Biochemist: The target is the reverse transcriptase zinc-binding domain-containing protein from Coniophora puteana.

Target sequence: MKLIQSFPRRKTAVLTQLRTRRLPLNQHLHRIGKRDDPHCEHCPDLDETVRHYLFSCPRWGRARQALMFSLGRDAFTESHLLNDPNGIKEVMKFVDQTGRFRSTFGSVRRTLYSGT

Starting binder: MELSIEEVIRELEKLFEDPDNPKRLRRIVEFIRREFSDEFPDILPFYLDILDDISPKNKSGKDLLRDIVDTLIFFFRFLAEEEKNQ

A model of the two together, with the target as the first chain:
């Protein structure tokens, strides 16, 4: 029971944040007042949205290519990435491979543990 | 007249090499939107809309243009592979 709950809870948290546009991308950070603008740092004329992160930002091109290799055409269907078990597995690898949230997730875990 | 999948790839490759070519960009976007809009209905209009608004005058705009074009080349290579398997 504990092993199953631990594993799905981490995936569920990231997946829920993707589905609800609450990943700490710059559009979300701007919306909640943590940043002055919503723009992607690499693509300053575009907002850093979930769709920009998953599908267009050149900064994540290598991770996106790995996603495309694994899923073929399905890598370009948002519904597949967020709802199909294989899509979900691969988009979680994408999130890990980009490292975009490594300090955020790591910092949150350390803060929660050390809040003893 | 009408471009094959391989000819679309070659036109996109030319645009990748010379991204400040608004006539070629407009022509290829219009062709892809007209002939291939059903292939990737979730994401292809998104890319074409970015290309409609982009100005590759600076390095940032050129980098974005090239990455979208490279992604489109990847799409059309998938289509070419599917065509061979039929």
């Amino acid at each position: 029971m504990k092993l199953i709950q631990s594993f799905p809870r981490r995936k569920t948290a990231v997946l829920t944040q993707l589905r609800t546009r609450r990943l700490p991308l710059n559009q979300h950070l701007h919306r909640i007042g943590k940043r002055d603008d919503p723009h992607c740092e690499h693509c300053p004329d575009l907002d850093e949205t979930v769709r920009h992160y998953l599908f267009s930002c050149p900064r994540w091109g290598r991770a996106r290519q790995a996603l495309m290799f694994s899923l073929g055409r399905d890598a370009f269907t948002e519904s597949h990435l967020l709802n199909d078990p294989n899509g979900i597995k691969e988009v979680m690898k994408f999130v890990d491979q980009t490292g975009r949230f490594r300090s955020t997730f790591g910092s949150v875990r350390r803060t929660l543990y050390s809040g003893t | 007249m009408e471009l094959s999948i391989e000819e679309v790839i070659r036109e996109l490759e030319k645009l990748f090499e010379d991204p400040d070519n608004p006539k070629r960009l407009r022509r290829i976007v219009e062709f892809i939107r007209r002939e291939f809009s059903d292939e990737f209905p979730d994401i292809l209009p998104f890319y074409l809309d970015i290309l409609d608004d982009i100005s590759p005058k600076n390095k940032s705009g050129k980098d974005l243009l090239r990455d979208i074009v490279d992604t489109l080349i990847f799409f059309f290579r998938f289509l070419a592979e599917e065509e061979k398997n039929q």

Structural biologist: All structures and outcomes here are a model's predictions, plausible but not verified by measurement.

Biochemist: The first variant combines L64I and I68P in binder helix 4. L64 rests on target L46 and P58, and I68 on target S56.

Structural biologist: It is predicted to bind worse, with no reliable placement on the target. Proline probably disrupts the helix, though L64I may contribute.

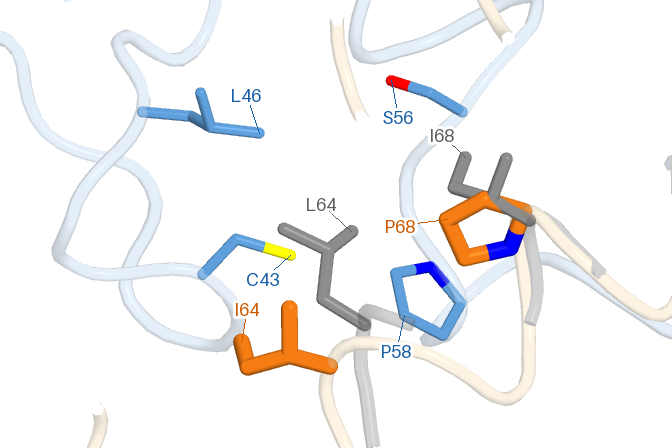
L64I and I68P, overlaid on the earlier pose near target L46, S56 and P58, with old side chains gray, new ones orange and target residues blue. Dashes in these pictures mark polar contacts in a single prediction; the text counts only contacts that most of the models share.

Biochemist: What about F40S with K59A? Binder loop residue F40 touches target R73 and F76, while K59 has no lasting contact.

Structural biologist: Predicted affinity increases greatly, making this the incumbent. S40 hydrogen-bonds to the target's F76 backbone, and binder F46, L64 and T71 gain contacts, though I68 loses one. A small polar residue may seat the loop better, but the mutations aren't separated.

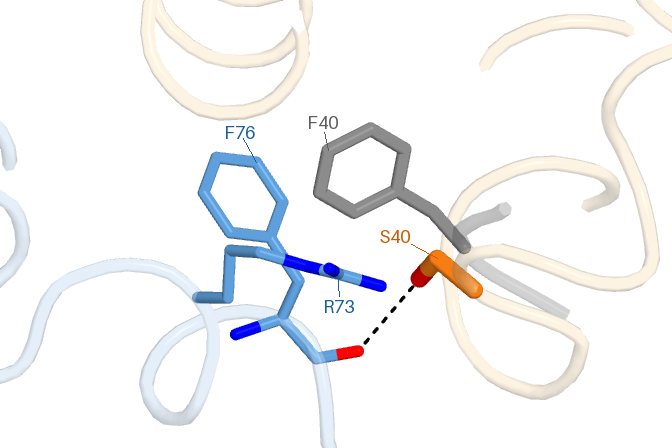
F40S beside target R73 and F76.

Biochemist: And F74L with E82R? In helix 4, F74 contacts target M68 and F69, and E82 forms a salt bridge with target R73.

Structural biologist: Predicted affinity is essentially unchanged, so the incumbent stays. L74 adds target F76, but R82 puts positive charge near target R73, and binder S40 and D42 lose polar contacts. Gains and losses may cancel.

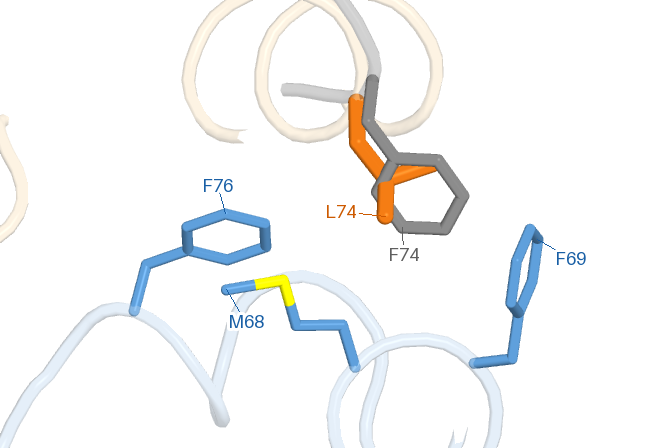
F74L with target M68, F69 and F76.

Biochemist: Suppose F74M replaces that same ring, alongside I54L at a loop position with no steady target contact?

Structural biologist: The modelled interface improves, and both mutations carry forward. M74 lies against target Q65 and M68, where a flexible hydrophobic chain may fit well. L54 still makes no steady contact, but could help indirectly.

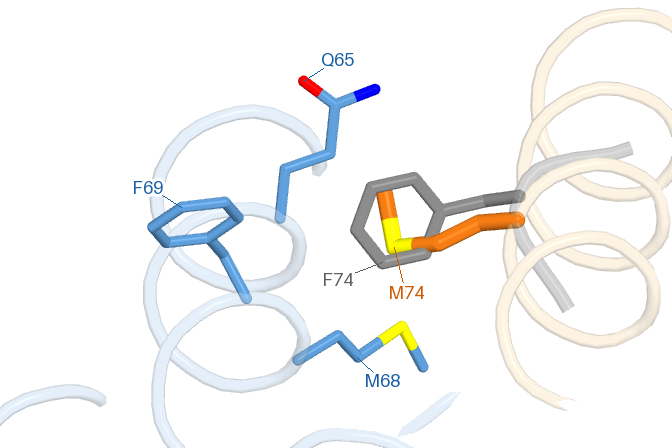
F74M with target Q65, M68 and F69.

Biochemist: Next come F46Y and E82Y. F46, in helix 3, touches target R51, F55 and S56, and E82 pairs with target R73.

Structural biologist: This is expected to be a much weaker binder. Y46 hydrogen-bonds to target S56 and the H52 backbone but leaves F55, while Y82 touches target R73 without a salt bridge. The new bonds apparently don't repay the losses.

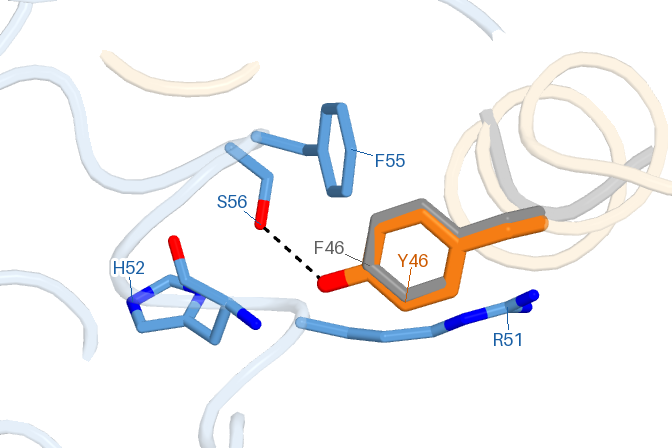
F46Y among target R51, H52, F55 and S56.

Biochemist: How does M74Q with E82R fare, given M74's contacts with target Q65 and M68, and E82's with target R73?

Structural biologist: Predicted affinity decreases sharply. Q74 keeps only target M68, and R82 again brings like charges together. Since E82R was tolerated alongside leucine, I suspect the polar glutamine, though the backgrounds differ.

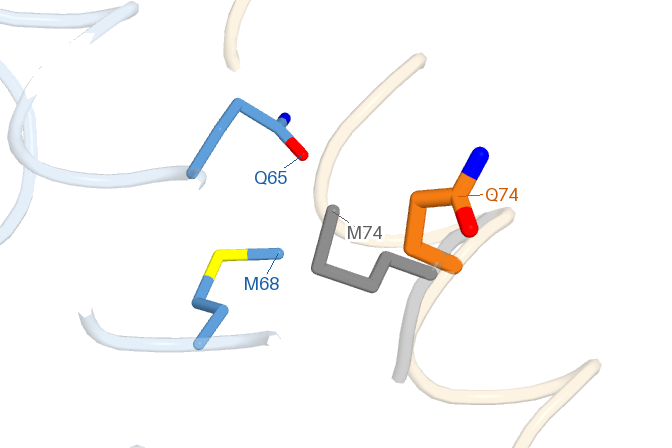
M74Q near target Q65 and M68.

Biochemist: Now F78L and L79M, in helix 4. F78 spans target M68, G72, R73 and F76, and L79 leans on target R73.

Structural biologist: The modelled interface deteriorates. L78 loses target M68 and F76, and M79 only grazes R73. Leucine is probably too small to cover that surface, although either mutation could matter.

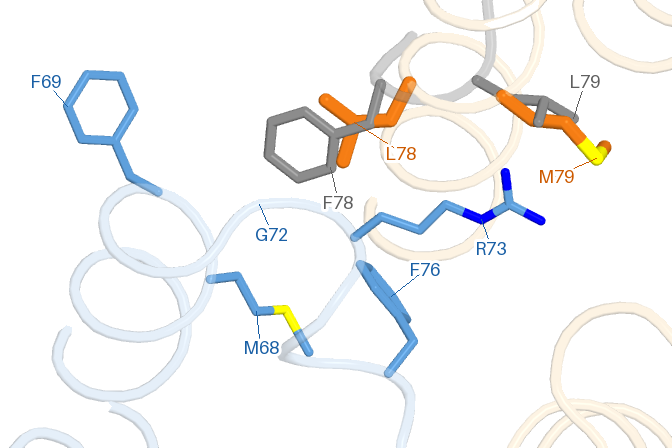
F78L and L79M with target M68, F69, G72, R73 and F76.

Biochemist: What does F75W do alone? F75, also in helix 4, sits against target F76.

Structural biologist: It is predicted to bind worse. W75 reaches target R73 as well, but binder Y47 loses target F76. The larger ring may disturb the fit of its neighbors.

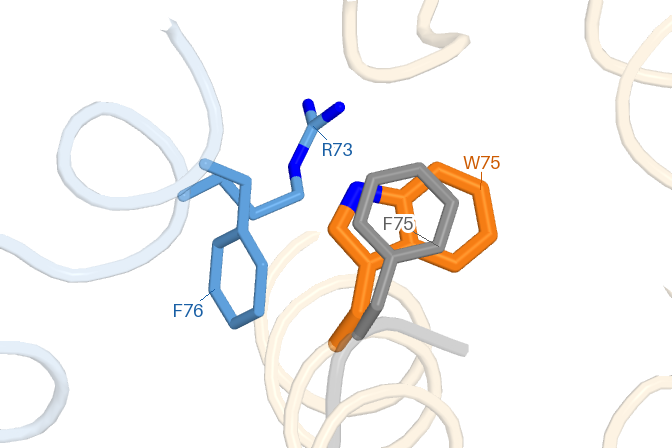
F75W beside target R73 and F76.

Biochemist: And D42G? This binder loop aspartate forms a salt bridge with target R51, while lying near the negative target E78.

Structural biologist: Predicted affinity decreases steeply, and the binder finds no dependable pose. Glycine removes the charge pair and probably loosens the loop.

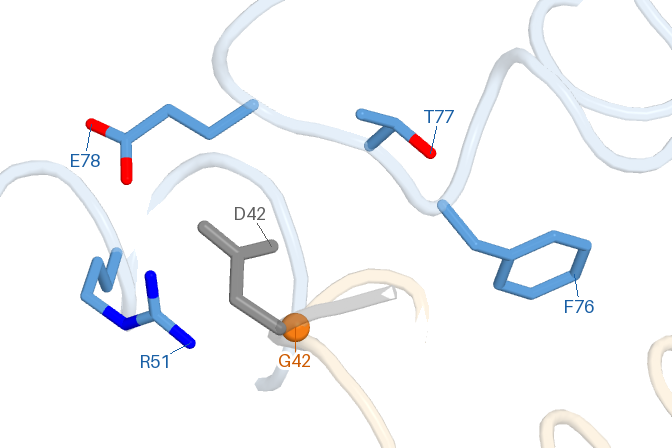
D42G near target R51, F76, T77 and E78.

Biochemist: Take D42K at that R51-facing position, together with E39Q. E39, in helix 2, has a backbone hydrogen bond to target R73.

Structural biologist: This variant is expected to be a weaker binder. Q39 hardly reaches target R73, K42 only brushes target F76 and T77, and binder Y47 loses packing. Removing both acids plausibly hurts opposite these arginines.

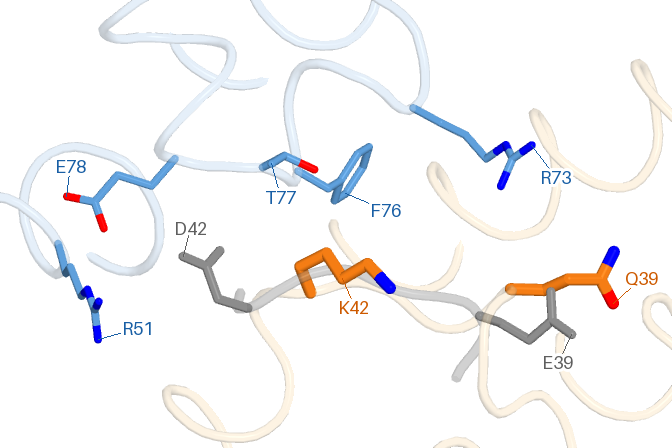
D42K and E39Q with target R51, R73, F76, T77 and E78.

Biochemist: Then D42K by itself, reversing the charge between target R51 and E78?

Structural biologist: Predicted affinity decreases, so this mutation is enough to hurt. K42 merely skims target R51 and F76, with no salt bridge to E78. Together with the glycine result, this suggests aspartate suits both the loop and the nearby arginine.

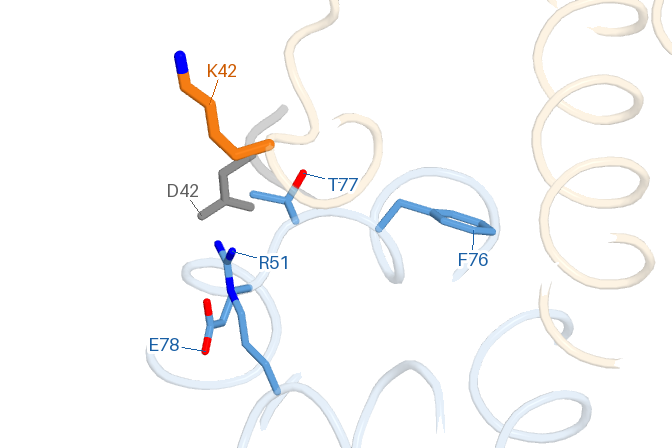
D42K near target R51, F76, T77 and E78.

Biochemist: Consider Y47D with L64K. Y47, in helix 3, hydrogen-bonds to the target's F55 backbone and contacts F55 and F76. L64 meets target L46, S56 and P58.

Structural biologist: The modelled interface deteriorates severely, leaving no trustworthy pose. Both mutations put charge against largely nonpolar surfaces, where shedding water is probably costly.

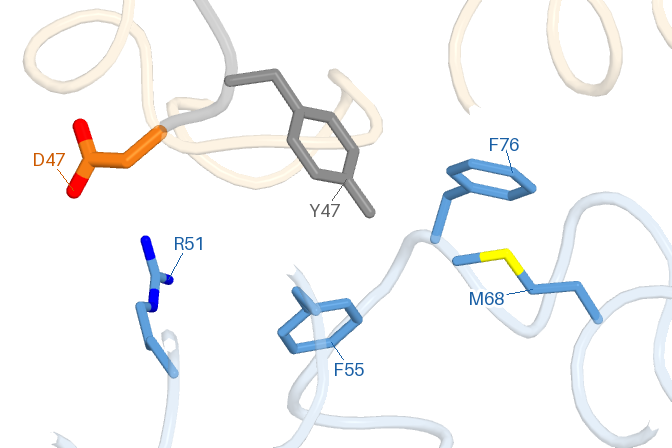
Y47D, overlaid on the earlier pose, with target R51, F55, M68 and F76.

Biochemist: What about I43Y? I43, in helix 3, nestles against target F55 and F76.

Structural biologist: It is predicted to bind far worse, with no convincing docking. Tyrosine is likely too bulky for a space that isoleucine fits.

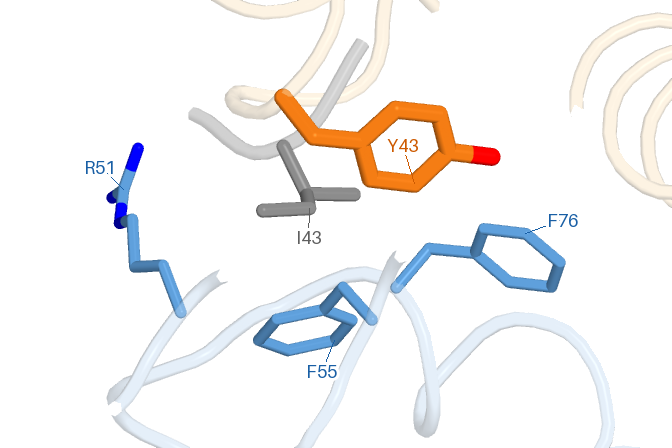
I43Y, overlaid on the earlier pose, with target R51, F55 and F76.

Biochemist: And Y47M with T71V? Y47 engages target F55 and F76, while T71, in helix 4, touches target M68 and F76.

Structural biologist: Predicted affinity decreases markedly, and the placement becomes uncertain. Hydrophobicity alone seems insufficient. Both mutations remove a hydroxyl and Y47M also removes a ring, so the blame can't be assigned.

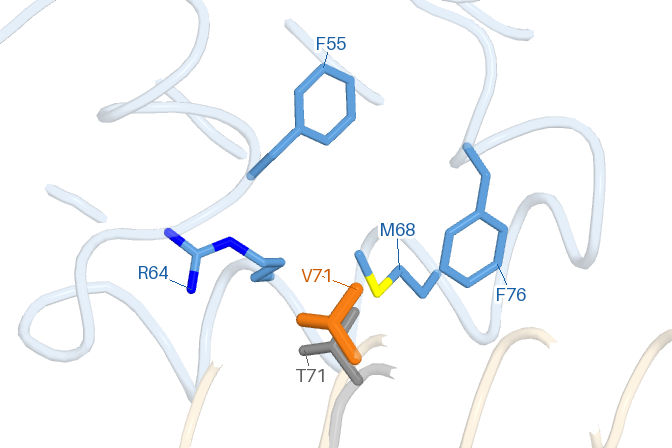
T71V near target F55, R64, M68 and F76.

Biochemist: Next, L64A and M74I. L64 covers target L46, S56 and P58, and M74 contacts target Q65 and M68.

Structural biologist: This is expected to be a far weaker binder. A64 scarcely reaches target P58, while I74 keeps its partners and adds target F69. The gap left by alanine is the likelier cause, though isoleucine's branching may also matter.

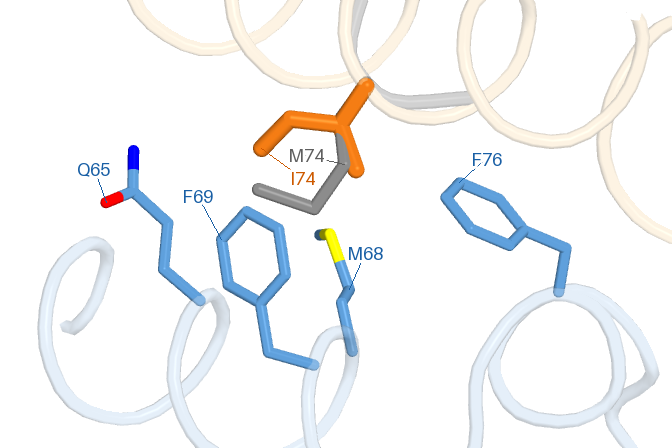
M74I with target Q65, M68, F69 and F76.

Biochemist: How about D67S? D67, in helix 4, touches target P58 and forms a salt bridge with target R64.

Structural biologist: The modelled interface improves, giving a new incumbent. S67 keeps target P58 and gives up the salt bridge, so the contacts don't explain the gain. Perhaps a small neutral residue is easier to bury there.

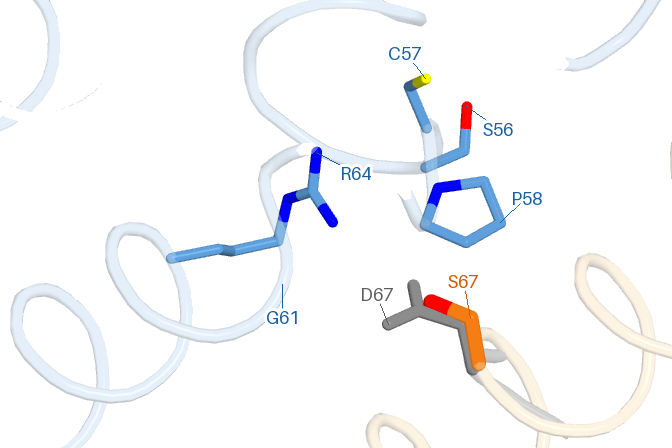
D67S near target S56, P58 and R64.

Biochemist: And F46H with L64H? F46 lies on target R51, F55 and S56, and L64 on target L46, S56 and P58.

Structural biologist: It is predicted to bind much worse. Both histidines hydrogen-bond to target S56, but H46 loses target F55 and binder Y47 loses target F76. Polar bonds again seem a poor substitute for hydrophobic packing.

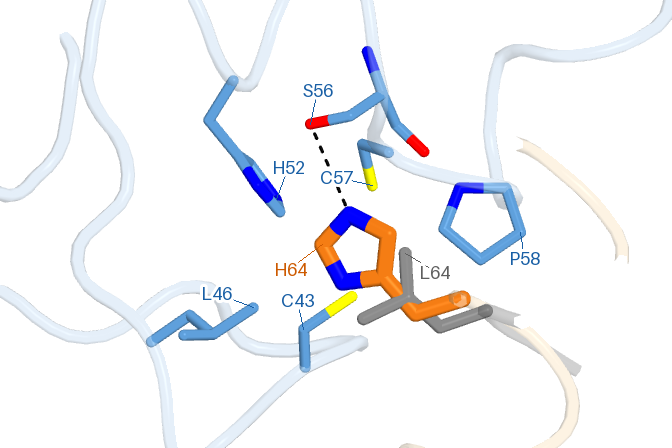
L64H among target L46, H52, S56 and P58.

Biochemist: Which design comes out best overall?

Structural biologist: The one carrying F40S, I54L, K59A, D67S and F74M. It has a confidently modelled interface and is predicted to bind far better than the start.

Final binder: MELSIEEVIRELEKLFEDPDNPKRLRRIVEFIRREFSDESPDILPFYLDILDDLSPKNASGKDLLRSIVDTLIMFFRFLAEEEKNQ

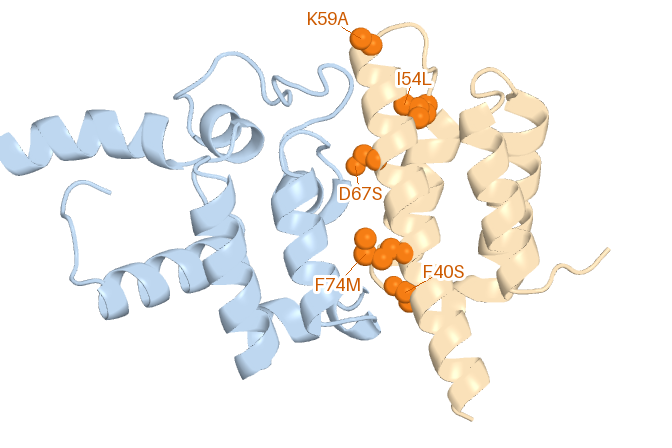
The whole final complex, with the target pale blue, the binder pale orange and changed side chains as orange spheres.

Biochemist: So what does this target want from a binder?

Structural biologist: The predictions favor closely fitted, mostly hydrophobic side chains over target F55, M68 and F76, supplied by binder I43, F46, Y47, T71, M74, F75 and F78. Binder L64 covers target L46 and P58, with the small, neutral S67 alongside. Around this core, they favor binder S40 against the target's F76 backbone, D42 near target R51 and, less certainly, E39 and E82 near target R73.

They disfavor extra bulk at binder positions 43 and 75, and glycine or lysine at 42. Paired mutations also caution against shrinking 64 or 78, making 46, 64 or 74 more polar, replacing Y47, and putting proline in helix 4. Extra hydrogen bonds or salt bridges don't necessarily raise predicted affinity, especially when they cost packing.